# Nanobody design against the exodeoxyribonuclease 7 small subunit

The target was the exodeoxyribonuclease 7 small subunit from Chloroflexota.

Target sequence: MAKANPAVEQLTYEQALQELEKILADLESESRGLDDTMNLFERGRQLIQHCQTLLDKAELKVRTLGQNNDIEETED

Starting nanobody, numbered sequentially: QVQLVESGGGSVQAGGSLRLSCAASGNTLLAYAMGWFRQAPGKEREGVAALRSLNGKTYYADSVKGRFTVSLDNAKNTVYLQMNSLKPEDTALYYCAALRLPGPGLLDPNNPNLYWGQGTQVTVSA

Predicted structure:
Amino acid sequence: MAKANPAVEQLTYEQALQELEKILADLESESRGLDDTMNLFERGRQLIQHCQTLLDKAELKVRTLGQNNDIEETED
Amino acid sequence: QVQLVESGGGSVQAGGSLRLSCAASGNTLLAYAMGWFRQAPGKEREGVAALRSLNGKTYYADSVKGRFTVSLDNAKNTVYLQMNSLKPEDTALYYCAALRLPGPGLLDPNNPNLYWGQGTQVTVSA
Repeated sequence: MAKANPAVEQLTYEQALQELEKILADLESESRGLDDTMNLFERGRQLIQHCQTLLDKAELKVRTLGQNNDIEETED
Repeated sequence: QVQLVESGGGSVQAGGSLRLSCAASGNTLLAYAMGWFRQAPGKEREGVAALRSLNGKTYYADSVKGRFTVSLDNAKNTVYLQMNSLKPEDTALYYCAALRLPGPGLLDPNNPNLYWGQGTQVTVSA
């Protein structure tokens, strides 16, 4: 059962970026309460983590296929 | 409304050390990555070091590996660049930058998603 606002893990990279852009714009607005501001920060952090995971997976898949060297090697 | 304020620049002799700081102000450090760039006189701006904000992974230009360390203090929303074994070639205006949206190009100065500080001068004399 999906939530009214979809869980971050269900979003595509592009959907997460769009929402993150909106969150950043909303945080620059000054007309909201503390709870709303904290909720936006938390959602924003989740979106960033999700995007980071998707980029890391794509980077690994491209490296495994040997497709091109534009992708930086991971330095663990 | 992200504001990035660099400090810690100055003059030092070759072999010396400096620590740069970059404070992000307001409620605004929702950035994918933070980093440092530099521009020497007559040269194009280049990436120096970057750190992904949530997992702490670091990236360095080859010219500074082993000498510079980027780090983040989450409690102060402050990114540091520890510069050791400085060389005259490190003389430059150093910029803090934030990559607000996820994506590649953490050290690419032409990345359109970078938000820039005003810079702090580092001068290394022979």

All structures and binding changes described here were computed predictions, not observations.

## Round 1

Two CDR3 replacements came together: Arg100 to Phe and Pro104 to Phe. Arg100 had lain against target Leu24 and formed a salt bridge with Glu28, while Pro104 had no lasting contact. Relative to the starting design, the pair raised predicted affinity and became the parent sequence. Phe100 only grazed target Leu20 and Leu24, whereas Phe104 rested on Leu55 and Glu59. That new packing may have outweighed the lost salt bridge, though this round could not separate the replacements.

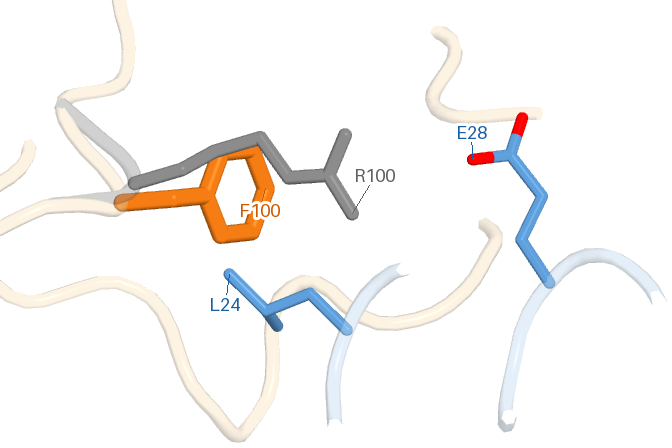
Arg100 to Phe near target Leu24 and Glu28, with the old side chain gray, the new one orange and target residues blue. Throughout, dashed lines are the polar contacts of just the one model drawn; some don't hold up in repeat predictions, and the text doesn't count them.

## Round 2

Binder Phe104, which rested on target Leu55 and Glu59, was changed to Leu. So edited, the nanobody was predicted to bind less strongly, and the parent stayed. No reliable binding pose emerged, suggesting that hydrophobicity alone could not replace the broad ring.

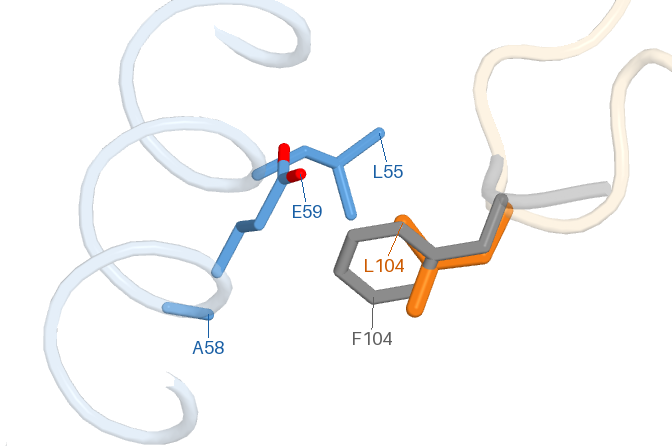
Phe104 to Leu beside target Leu55, Ala58 and Glu59.

## Round 3

The replacement was Leu101 to Gln in CDR3, where leucine had nestled against target Leu17, Leu20 and Glu21. Modelled with the target, the variant seemed a much weaker binder and was dropped. Its placement was uncertain, but a polar amide probably suited this leucine-rich helical surface poorly.

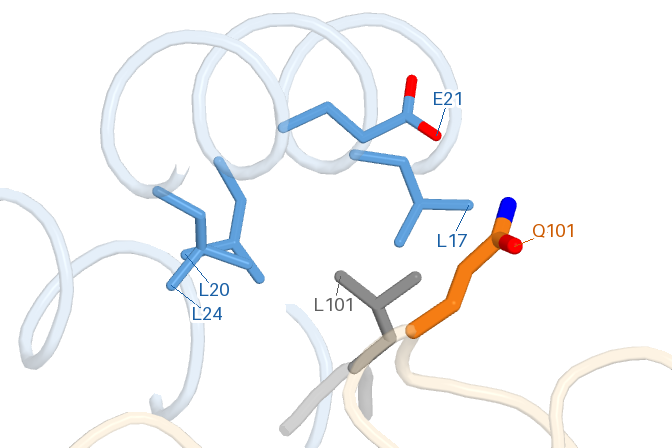
Leu101 to Gln among target Leu17, Leu20, Glu21 and Leu24.

## Round 4

Lys57 to Ser in CDR2 accompanied Phe104 to Pro, the original residue. Lys57 had made no consistent contact, while Phe104 had covered target Leu55 and Glu59. Predicted binding deteriorated, and neither replacement was kept. Ser57 also stayed clear of the target, and Pro104 merely brushed Tyr13 and Leu55. Losing the ring was the likelier cause, although Ser57 was not tested alone.

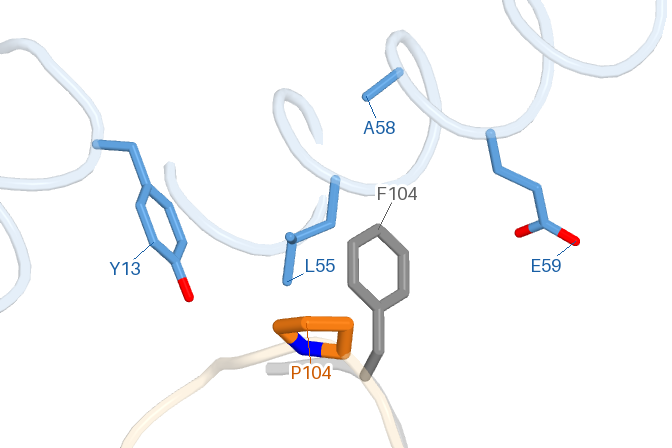
Phe104 to Pro near target Tyr13, Leu55, Ala58 and Glu59.

## Round 5

Binder Phe104 to Gly removed the side chain that met target Leu55 and Glu59. The variant was expected to bind far less tightly than the parent sequence, which was retained. It had no dependable pose. Glycine presumably left that patch uncovered and may also have loosened the loop.

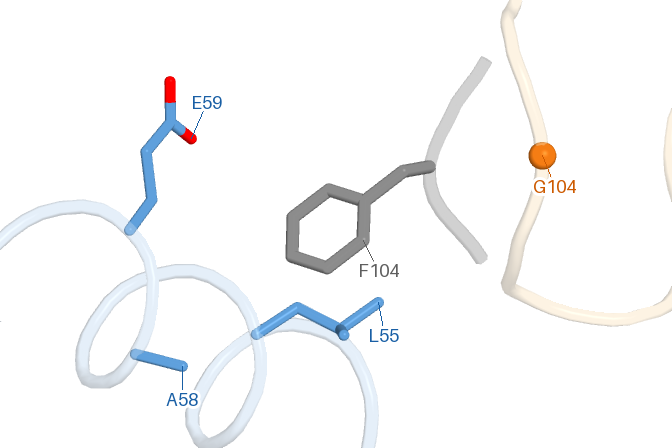
Phe104 to Gly beside target Leu55, Ala58 and Glu59.

## Round 6

Binder Phe104 to Ile put a branched side chain in place of the ring on target Leu55 and Glu59. Against the parent baseline, this lowered predicted affinity and was discarded. The binding arrangement was unresolved. As with leucine, an aliphatic group apparently lacked the ring's reach or flat face.

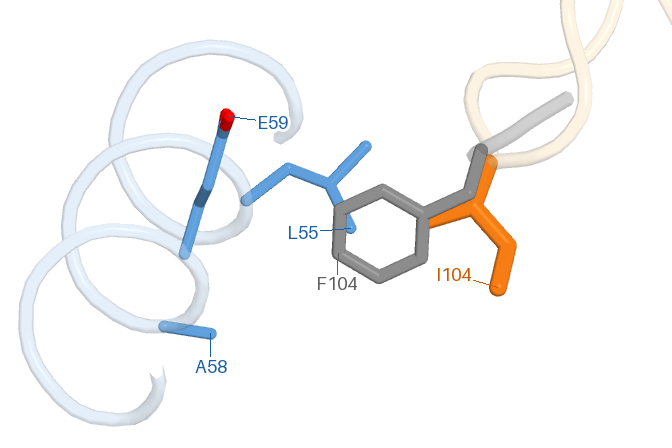
Phe104 to Ile beside target Leu55, Ala58 and Glu59.

## Round 7

Pro102 to Thr altered a CDR3 residue that had contacted target Leu17, Leu20, Ile48 and Cys51 and hydrogen-bonded through its backbone to Tyr13. With this replacement, the nanobody was predicted to bind much less strongly, so proline stayed. The variant could not be placed reliably. Proline's compact ring probably both fitted this nonpolar site and held the backbone in position.

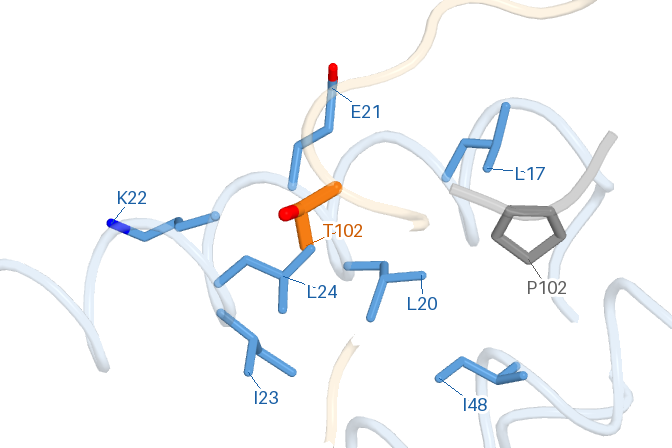
Pro102 to Thr, overlaid on the parent's pose, near target Leu17, Leu20, Leu24 and Ile48.

## Round 8

Binder Pro102 to Leu was combined with Phe104 to Leu. The proline had bonded to target Tyr13 and sat among Leu17, Leu20, Ile48 and Cys51; the phenylalanine had touched Leu55 and Glu59. The modelled variant appeared a far weaker binder and was set aside. No trustworthy pose was found. Leu104 alone had cost less, suggesting that losing proline added to the damage even with a hydrophobic substitute.

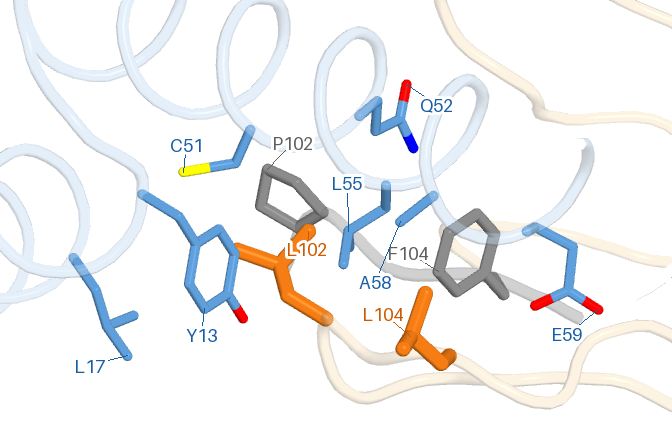
Pro102 to Leu and Phe104 to Leu near target Tyr13, Leu17, Cys51, Leu55 and Glu59.

## Round 9

The replacement was Asn55 to Asp in CDR2, where asparagine had only skimmed target Gln52. Predicted binding improved greatly, and the variant became the parent sequence. Asp55 formed a hydrogen bond with that glutamine. A carboxylate is a stronger acceptor than an amide, which plausibly helped secure the loop.

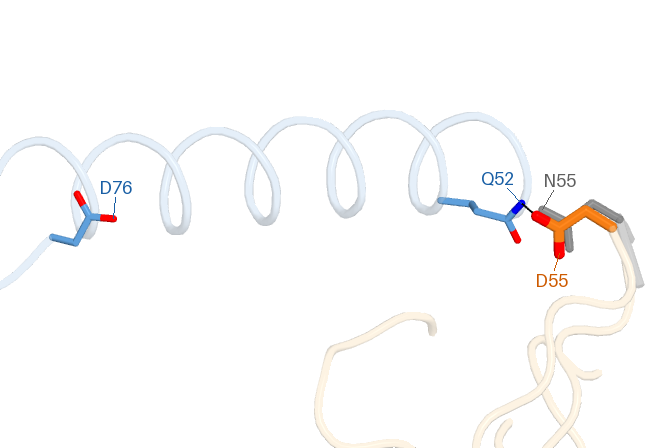
Asn55 to Asp with target Gln52 and Asp76.

## Round 10

Leu29 to Met changed a CDR1 residue that had leaned on target Phe41. The variant was expected to bind about as well as the parent sequence and was not adopted. Met29 made only glancing contact with target Phe41 and Arg45, so close packing here seemed to contribute little.

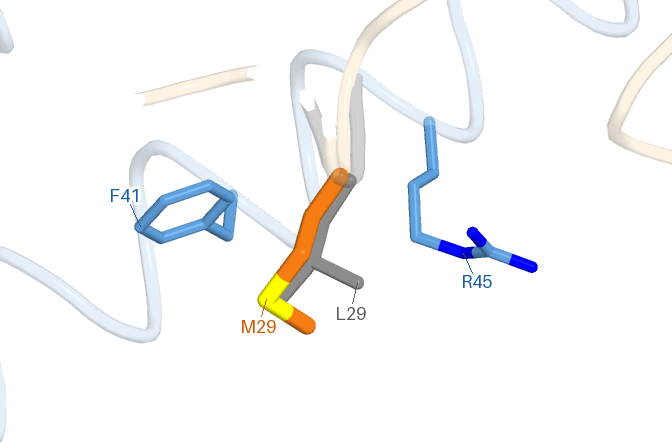
Leu29 to Met beside target Phe41 and Arg45.

## Round 11

Leu30 to Phe enlarged a CDR1 residue that had touched target Leu24, Phe41, Gly44, Arg45 and Ile48. Predicted affinity stayed near baseline, and the parent stood. Phe30 kept only the Arg45 contact, while binder Leu29 now met target Leu24, Leu27 and Gly44. The neighboring leucine apparently compensated by taking over part of the hydrophobic patch.

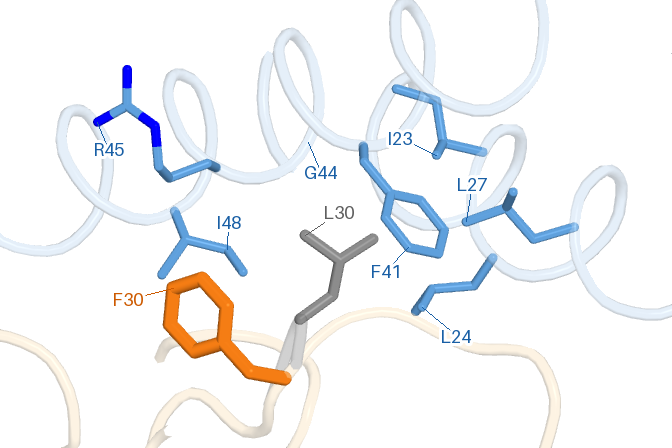
Leu30 to Phe among target Leu24, Leu27, Phe41, Gly44, Arg45 and Ile48.

## Round 12

Arg52 to His replaced a CDR2 residue that had lain along target Gln52 and formed a salt bridge with Asp56. The edited nanobody was predicted to bind far less strongly and was rejected. The pose shifted: His52 touched and hydrogen-bonded to target Gln52, and binder Leu54 gained contact with Arg45. These evidently did not make up for the salt bridge, which the shorter, mostly neutral histidine failed to keep.

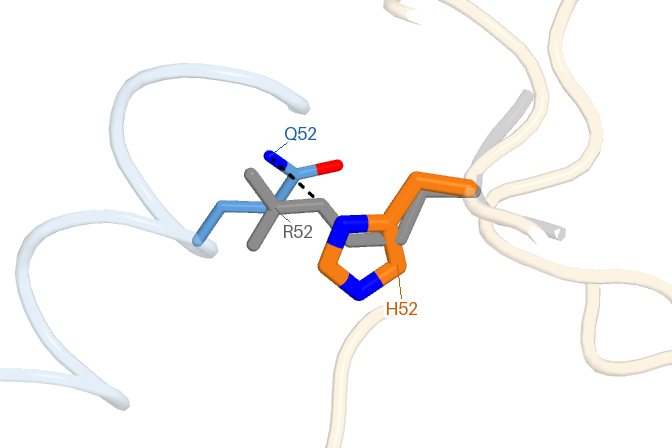
Arg52 to His beside target Gln52, with the parent overlaid on the new pose.

## Round 13

Gly103 to Met added a side chain in CDR3, where glycine had lightly touched target Tyr13 and Leu55. In the modelled complex, the variant seemed a stronger binder, and it became the parent sequence. Met103 touched the same residues just as lightly, so the contacts did not explain the gain.

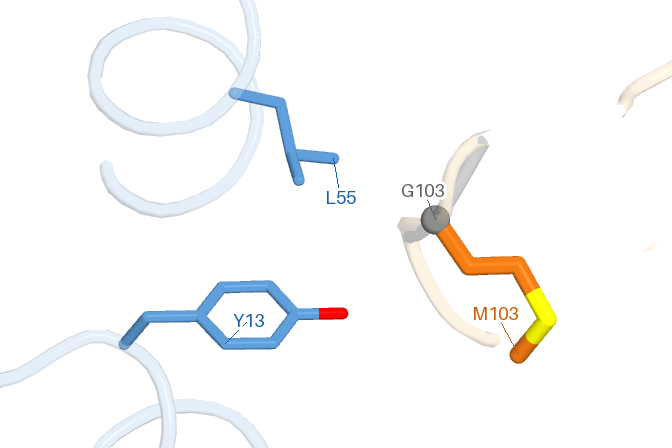
Gly103 to Met near target Tyr13 and Leu55.

## Round 14

Binder Leu29 to Glu introduced a charge where leucine had rested on target Phe41 and made a backbone hydrogen bond to Arg45. Predicted binding remained essentially unchanged, and leucine was retained. Glu29 only brushed those two residues, with no salt bridge to the arginine. As with methionine, the position appeared tolerant.

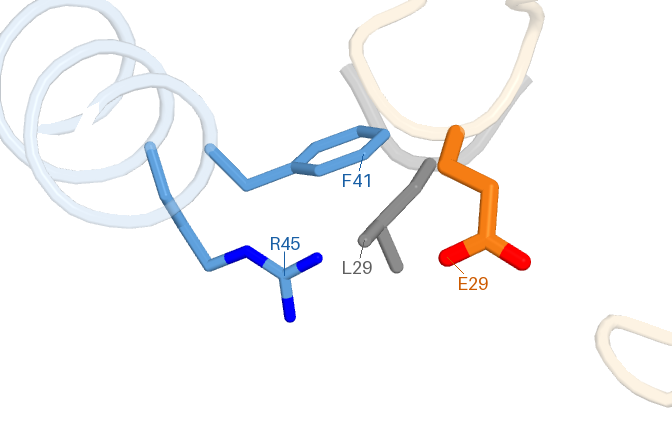
Leu29 to Glu beside target Phe41 and Arg45.

## Round 15

Binder Pro102 to Val replaced the residue that sat against target Leu20, Ile48 and Cys51 and bonded through its backbone to Tyr13. The variant was expected to bind much less tightly than the parent sequence and went no further. Its pose remained uncertain. Valine is nonpolar and similar in size, so proline's shape and backbone constraint were probably what mattered.

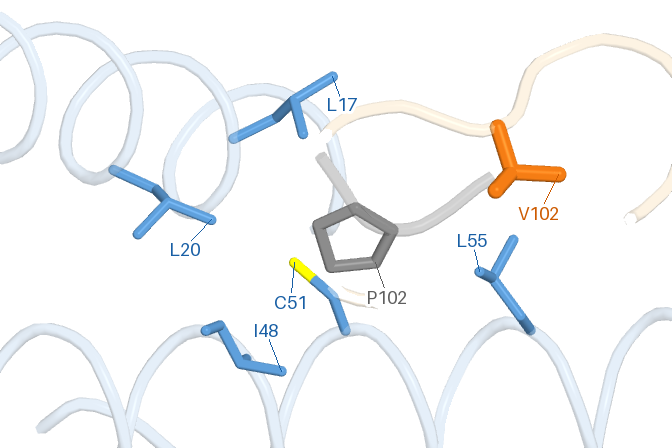
Pro102 to Val, overlaid on the parent's pose, among target Leu17, Leu20, Ile48, Cys51 and Leu55.

## Round 16

Tyr32 to Leu in CDR1 came with Leu101 to His in CDR3. Tyr32 had contacted target Ile48 and Gln52, and Leu101 had contacted Leu17, Leu20 and Glu21. Together they sharply lowered predicted affinity, leaving the parent in place. No credible pose resulted. A polar residue at 101 may again have been unsuitable, but neither replacement was isolated.

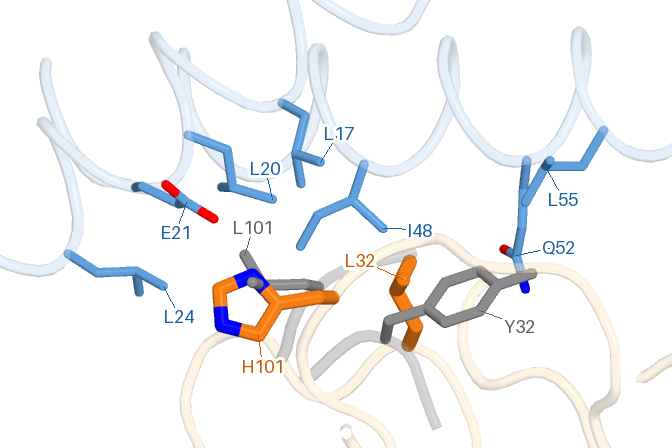
Leu101 to His and Tyr32 to Leu near target Leu17, Leu20, Glu21, Ile48 and Gln52.

## The final design and what the predictions favored

The best design came from round 13 and carried Asn55 to Asp, Arg100 to Phe, Gly103 to Met and Pro104 to Phe. It was predicted to bind far better than the start, with a confidently modelled interface.

Final sequence: QVQLVESGGGSVQAGGSLRLSCAASGNTLLAYAMGWFRQAPGKEREGVAALRSLDGKTYYADSVKGRFTVSLDNAKNTVYLQMNSLKPEDTALYYCAALFLPMFGLLDPNNPNLYWGQGTQVTVSA

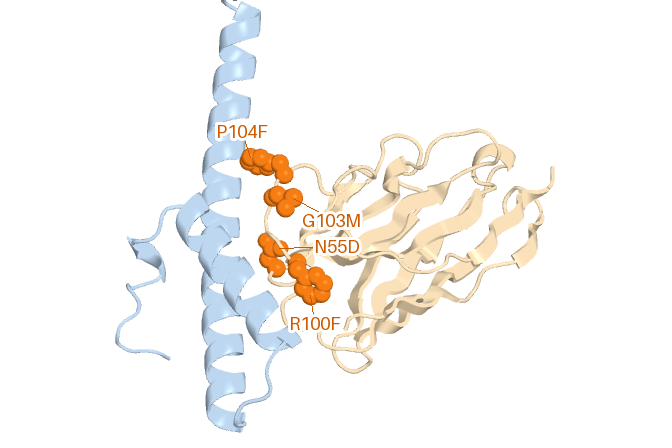
The final complex, with the target pale blue, the binder pale orange and side chains differing from the start as orange spheres.

The predictions favored hydrophobic CDR3 packing on the target's helices: leucine at 101 against target Leu17 and Leu20, proline at 102 by Tyr13, Ile48 and Cys51, and phenylalanine at 104 over Leu55 and Glu59. Methionine at 103 helped for unclear reasons, and Phe100 was never assessed alone.

In CDR2, they favored arginine at 52 to pair with target Asp56, and aspartate at 55 to bond with target Gln52, despite lying near the like-charged Asp56. CDR1 covered target Phe41, Arg45 and Ile48, tolerating methionine or glutamate at 29 and phenylalanine at 30; Tyr32's own contribution remained unsettled.

The predictions argued against polar residues at binder position 101, replacing Pro102, smaller nonaromatic residues at 104, and giving up the Arg52 salt bridge.